Side-chain replacements in a nanobody against a KTSC domain-containing protein

The target is a KTSC domain-containing protein from the Brucella/Ochrobactrum group.

Target sequence: MTMETQVVSMEDNEAYSVQFFDDAGTAVSVYFQNPQHVHLSTADAVNEATARMLRLLKGACGQNIVERLEG

Starting nanobody: DVQLVESGGGLVQPGGSLRLSCAASGFISSLSSMGWFRQAPGKEREFIGAIVLIIGQAFYAVSEKGRFTISRDNSKNTLYLQMNSLRPEDTAVYYCAASRTNFLRASQMDYWGQGTLVTVSS

Structure prediction before any mutation:
Amino acid sequence: MTMETQVVSMEDNEAYSVQFFDDAGTAVSVYFQNPQHVHLSTADAVNEATARMLRLLKGACGQNIVERLEG
Amino acid sequence: DVQLVESGGGLVQPGGSLRLSCAASGFISSLSSMGWFRQAPGKEREFIGAIVLIIGQAFYAVSEKGRFTISRDNSKNTLYLQMNSLRPEDTAVYYCAASRTNFLRASQMDYWGQGTLVTVSS
Repeated sequence: MTMETQVVSMEDNEAYSVQFFDDAGTAVSVYFQNPQHVHLSTADAVNEATARMLRLLKGACGQNIVERLEG
Repeated sequence: DVQLVESGGGLVQPGGSLRLSCAASGFISSLSSMGWFRQAPGKEREFIGAIVLIIGQAFYAVSEKGRFTISRDNSKNTLYLQMNSLRPEDTAVYYCAASRTNFLRASQMDYWGQGTLVTVSS
């Protein structure tokens, strides 16, 4: 499975959107506010988006958590 | 059911500016995002930026920031791309695209214009 990302931001960096795509037609977009206008590298933006996704999944636990098994 | 028509391309000298327009018509109420891509000869189509309509703000590929500004005129259903400080490497066919989603990769776009050529040459 191949994962591709696209990182976009508002002109003044006040928000980012990080979009994840797999090769099976799955796509997820993580939008987050950045009120201190910190410039994030692509890698930092991906890491932040990933952390926010994990926090959302933990908050929704029991029904929306998807657990992947190592193949 | 949605048509996109670009205009404003042409020949411009390095350091110059150019504004592209994209007129949208048809069932435009189904759209969630509108944006700009470009394709240089021999390269894959590259995302520049888009407006996500529910947010009402433009988002840009992090590699494209600073020289290009996207805006929209809702009364005319027209999307603009203002390009400043143009360089020869900006030479490409520029495409307007729109999607019923907020995913901004080229393969996620539902509608494409025919493209408008921008040539930056001294």

The complexes described here are computer models, and every binding outcome is a prediction drawn from them rather than a measurement.

The first candidate makes the replacement F103D in the binder's CDR3 loop (residues are numbered sequentially along each chain). F103 lies against target strand residues Q19, F21, A27, V28 and S29. The calculation strongly disfavors the change. No reliable complex emerges, probably because a short, charged aspartate is costly to bury and cannot cover this partly nonpolar patch.

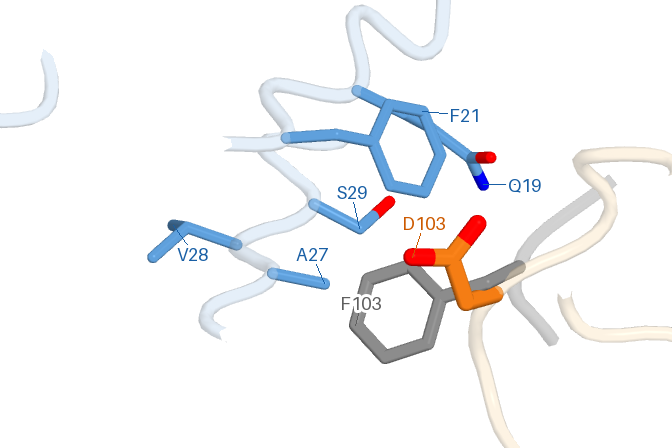
F103D laid onto the earlier design's pose, with the old side chain gray, the new one orange, and target Q19, F21, A27, V28 and S29 blue. Here and below, any dashes link polar atoms that lie close in one sampled model; some don't hold up in repeat predictions, and the text doesn't count them.

F103T exchanges the same ring, on the same patch, for threonine. By the model, this candidate is far less likely to bind than the starting design. Its placement is also uncertain, and since threonine is neutral, the loss of the ring may be enough to explain both results.

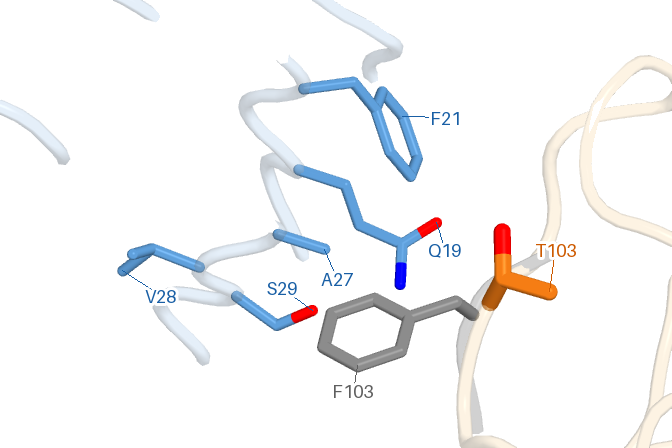
F103T beside target Q19, F21, A27, V28 and S29.

F103M/R105N changes that ring together with a nearby CDR3 arginine, which forms a salt bridge with target E4 and rests against target F21. The pair is predicted to impair binding. The model settles on no clear arrangement, and either the more flexible methionine or the missing charge could be responsible.

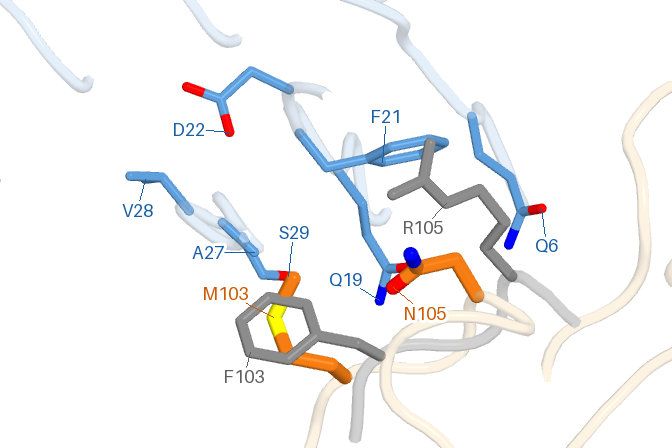
F103M/R105N with target residues including Q6, Q19, F21 and A27.

F59Y/R105Y replaces the same arginine and adds a hydroxyl to F59 in CDR2, whose ring touches target V8, S9, M10, S17 and Y31. This candidate is strongly disfavored, leaving the starting sequence as the best design so far. Without a dependable structure, the possible cost of burying a hydroxyl cannot be separated from that of losing the salt bridge.

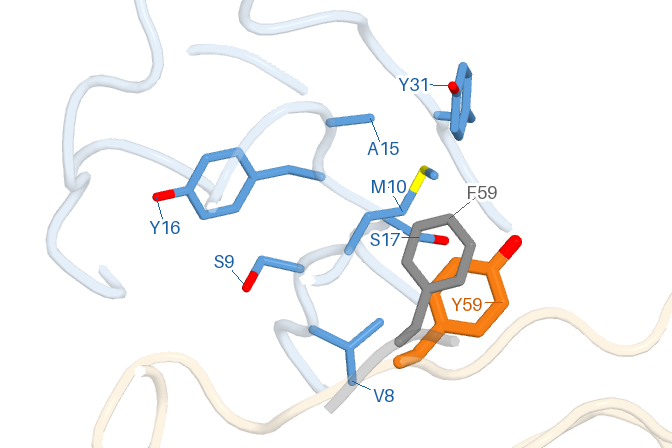
F59Y among target residues including V8, S9, M10, S17 and Y31.

Q57K alters a CDR2 glutamine that touches target M10. The calculation favors it, and it becomes the best design so far. The lysine keeps the M10 contact and forms salt bridges with target E11 and E14, while binder A58 gains a backbone hydrogen bond with E11. Binder R105 packs less closely against target E4 but keeps its salt bridge. A long, positive side chain seems well suited to a methionine bordered by acidic residues.

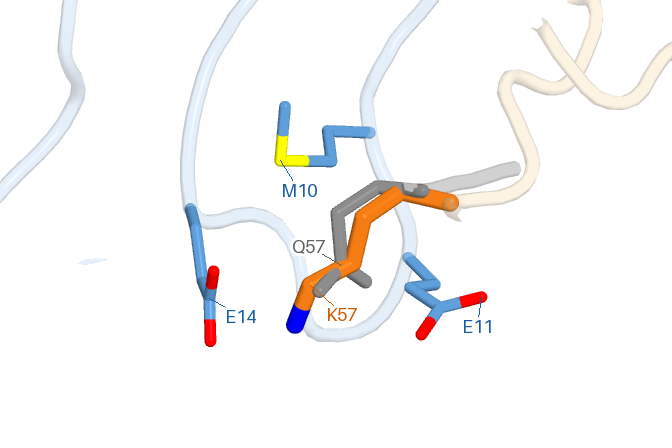
Q57K with target M10, E11 and E14.

With K57 carried forward, N102G removes the side chain of a CDR3 asparagine that meets target Q19 through a backbone hydrogen bond. Binding is predicted to be greatly impaired, and the complex is no longer well defined. Glycine can still make backbone hydrogen bonds, so the cause may be added flexibility next to binder F103.

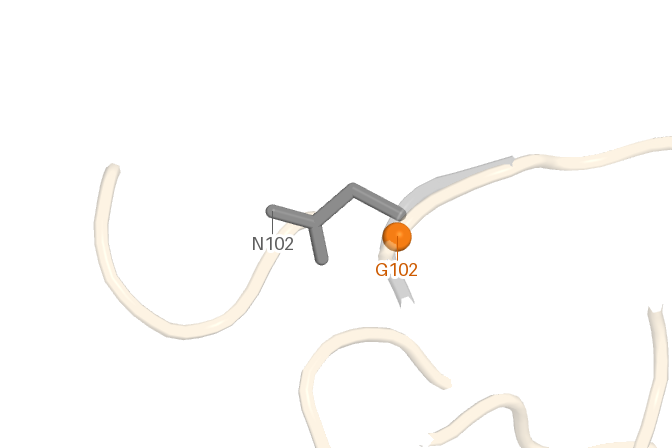
N102G, with no target residue close enough to be drawn.

F103L/R105H again changes the ring that spans the patch around target A27 and the arginine that pairs with target E4. The model rates this candidate much less likely to bind than the best design so far. Leucine reaches only A27, while histidine hydrogen-bonds to E4 and touches target Q6 and F21. Binder L104 also loses contact with target V8. Thinner packing and the lost salt bridge plausibly both contribute.

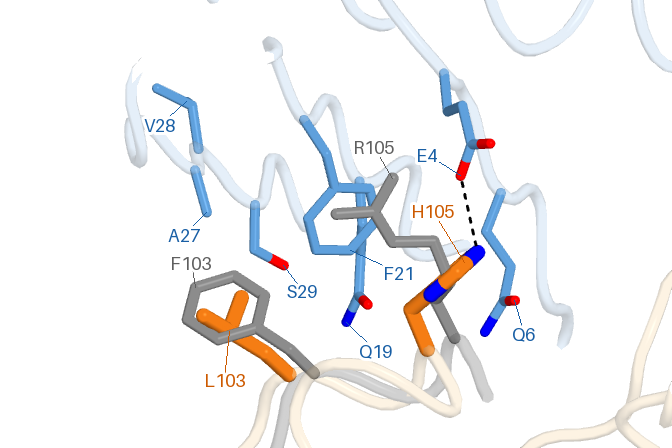
F103L/R105H with target residues including E4, Q6, F21 and A27.

K57N puts a short, neutral amide in place of the lysine that lies along target M10 and pairs with E11 and E14. The replacement is disfavored by the calculation. Asparagine retains only the M10 contact, and the backbone bond from binder A58 to target E11 disappears. This resembles the original glutamine, suggesting that lysine's advantage lies in its charge and reach.

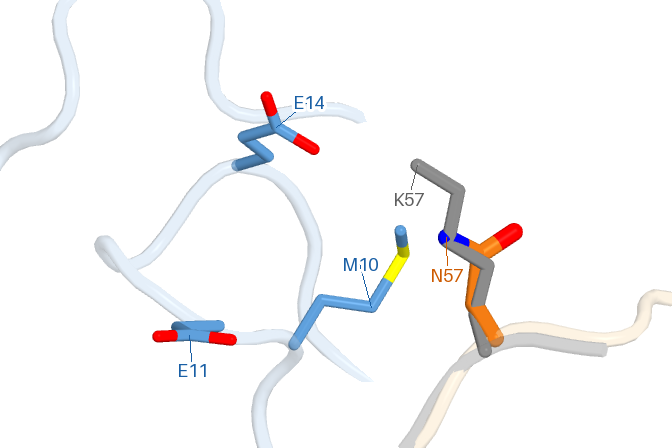
K57N with target M10, E11 and E14.

F103L now appears alone, taking the ring away from target Q19, F21 and A27 through S29. It is predicted to impair binding, though less severely than F103L/R105H. Leucine again touches only A27, so hydrophobic character without the ring's broad, flat shape appears insufficient. The comparison also implies that R105H added to the earlier loss.

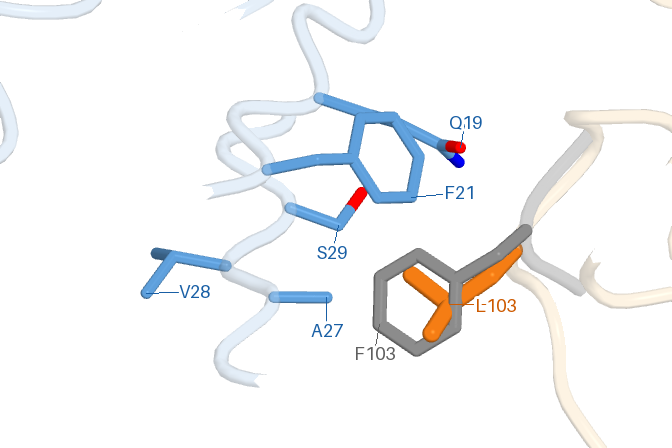
F103L beside target Q19, F21, A27, V28 and S29.

K57R/F103P substitutes arginine for the lysine paired with target E11 and E14, and proline for the ring beside target F21. The calculation strongly disfavors the combination and yields no trustworthy structure. Proline is the likelier cause, since it removes the aromatic surface and constrains the backbone while arginine preserves the charge, but this candidate does not separate the two.

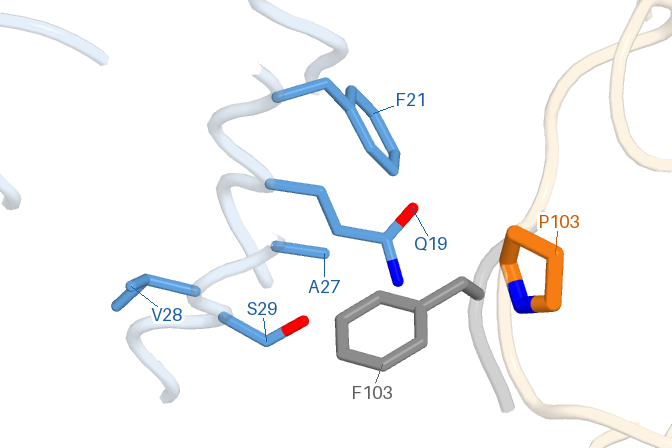
F103P beside target Q19, F21, A27, V28 and S29.

R105T changes only the arginine that bridges to target E4 and leans on target F21. By the model, the resulting nanobody is less likely to bind. Threonine touches target E4, Q6 and F21 but cannot form a salt bridge, which suggests that the charge pairing matters more than contact alone.

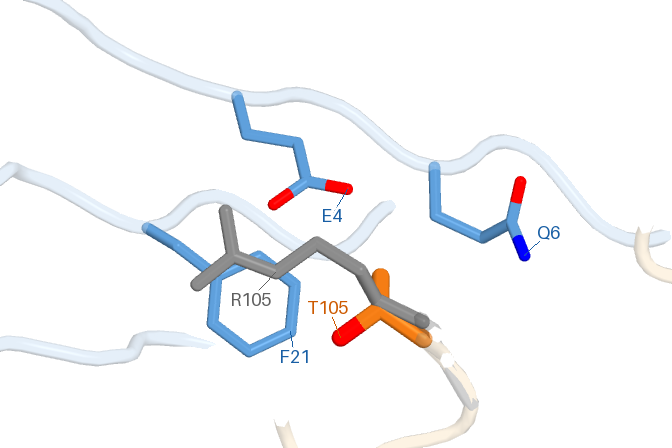
R105T with target E4, Q6 and F21.

F59S puts a small polar side chain where the CDR2 ring covers target V8, S9, M10, S17 and Y31. A large loss of binding is predicted, so the Q57K variant remains the best design so far. The model cannot place this candidate with confidence, presumably because serine leaves much of that nonpolar surface uncovered.

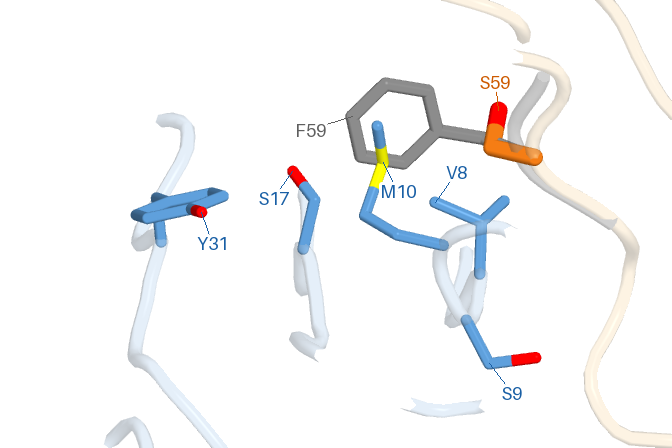
F59S with target V8, S9, M10, S17 and Y31.

L104F enlarges a CDR3 leucine that touches target V8 and makes a backbone hydrogen bond to target Q19. The replacement is predicted to improve binding and joins K57 in the best design so far. Phenylalanine keeps both interactions, and binder R105 regains its packing against target E4. The ring may fill the space over V8 more fully, although such similar contacts do not establish the reason.

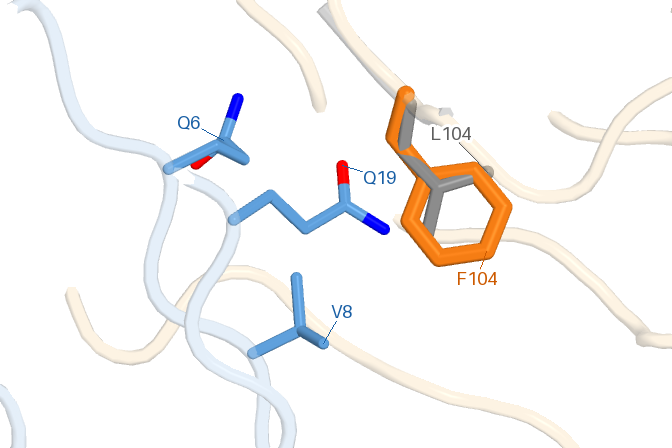
L104F with target Q6, V8 and Q19.

I54S/Q108F changes a CDR2 isoleucine that has no lasting contact with the target and a CDR3 glutamine that touches target F21. The model finds this candidate more likely to bind, and both replacements are carried forward. Binder F108 lies against target F21 and A27, S54 makes no stable contact, and R105 again loses its close packing with target E4. Wider nonpolar coverage beside binder F103 is a reasonable explanation, but neither replacement is tested alone.

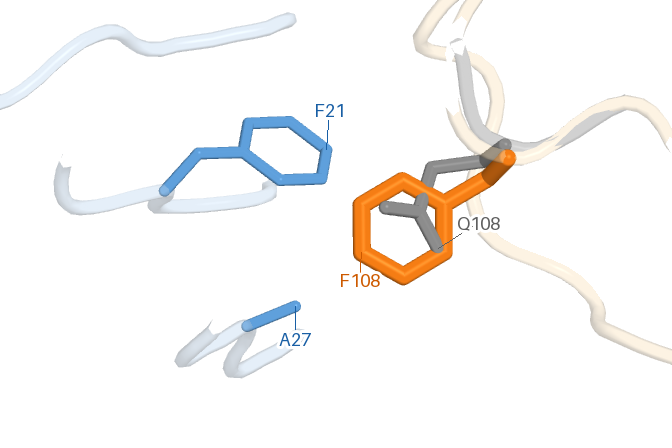
Q108F with target F21 and A27.

F103W/F104N alters adjacent CDR3 rings, the first on the patch around target F21 and A27, the second now resting on target V8 and Q19. Against the updated design, the pair is strongly disfavored by the calculation. No convincing complex is found. Tryptophan may be too bulky, asparagine may be too polar for V8, or both may be at fault.

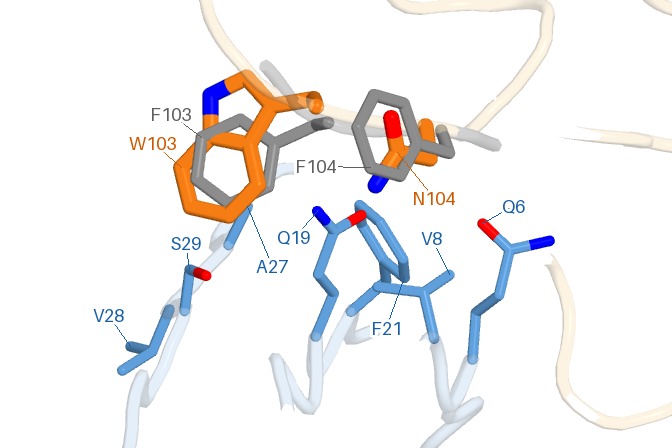
F103W/F104N with target residues including V8, Q19, F21 and A27.

F104K replaces just the ring on target V8 and Q19. It is predicted to impair binding severely. Lysine preserves those contacts and the backbone hydrogen bond, yet binder K57 loses its salt bridge to target E11, and binder A58 loses a hydrogen bond to the same residue. The local contacts do not explain the drop, but placing a charge against nonpolar V8 is probably costly and may shift the interface.

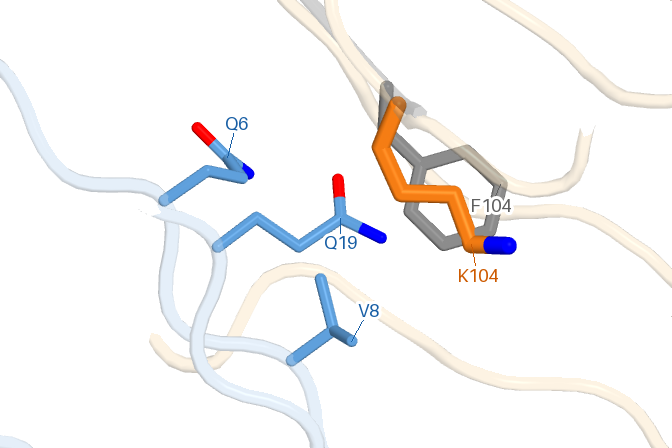
F104K with target Q6, V8 and Q19.

G56Y adds a large side chain to a CDR2 glycine that only grazes target E11. Predicted binding is essentially unchanged, and the glycine is kept. The tyrosine finds no consistent partner on the target, so an extra ring here seems to offer little.

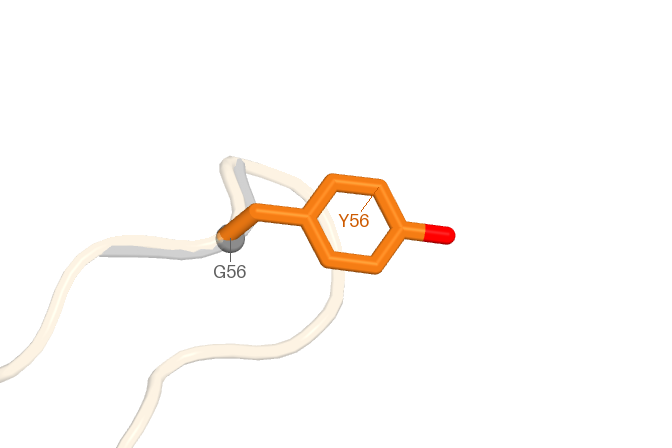
G56Y, with no target residue near enough to be shown.

K57R, this time alone, replaces the lysine that touches target M10 and, in the current design, forms a salt bridge with target E11. The candidate is about as likely to bind by the model, and lysine stays. Arginine forms salt bridges with target E11, D12 and E14 and a hydrogen bond to the E11 backbone, while binder A58 loses a hydrogen bond to E11. Once a long, positive side chain is present, further polar contacts apparently add little.

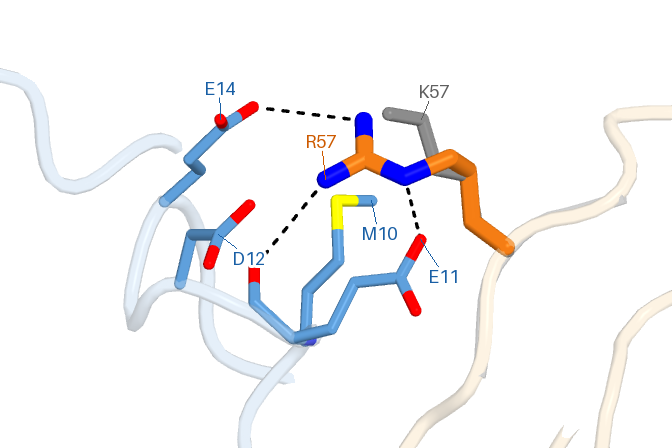
K57R with target M10, E11, D12 and E14.

The best design overall carries I54S/Q57K/L104F/Q108F and, by the model, is far more likely to bind than the starting nanobody.

Final nanobody: DVQLVESGGGLVQPGGSLRLSCAASGFISSLSSMGWFRQAPGKEREFIGAIVLSIGKAFYAVSEKGRFTISRDNSKNTLYLQMNSLRPEDTAVYYCAASRTNFFRASFMDYWGQGTLVTVSS

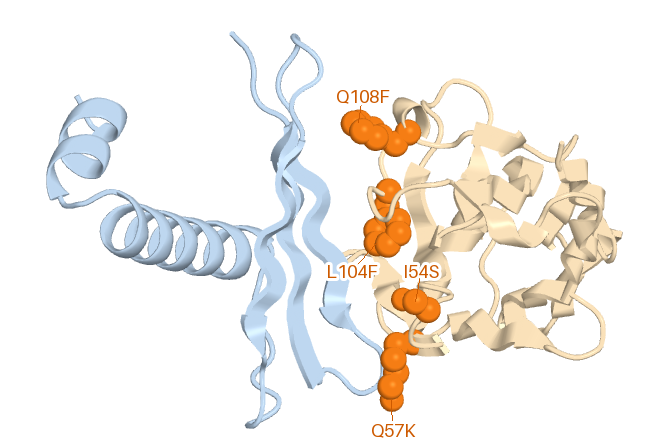
The whole final complex, with the target pale blue, the binder pale orange, and side chains that differ from the start as orange spheres.

For this target, the predictions favor aromatic side chains across its strands and positive charges at the acidic margins. Phenylalanine is preferred at binder position 103, over target Q19, F21 and A27 through S29; at 59, over target V8, M10 and Y31; and at 104, over target V8 and Q19. Binder F108 adds coverage of target F21 and A27, though its predicted benefit is seen only together with S54. Binder position 57 calls for lysine or arginine near target E11, and 105 for arginine opposite target E4.

The modeled interface also includes backbone hydrogen bonds from binder A58, Y60 and V62 to target E11, S9 and V7, respectively, and packing of framework residue F47 against target Q6 and V8, although no candidate varies these positions. The calculations argue against shrinking the rings at binder positions 59 and 103, placing lysine at 104, removing the charge at 57 or 105, or exchanging N102 for glycine.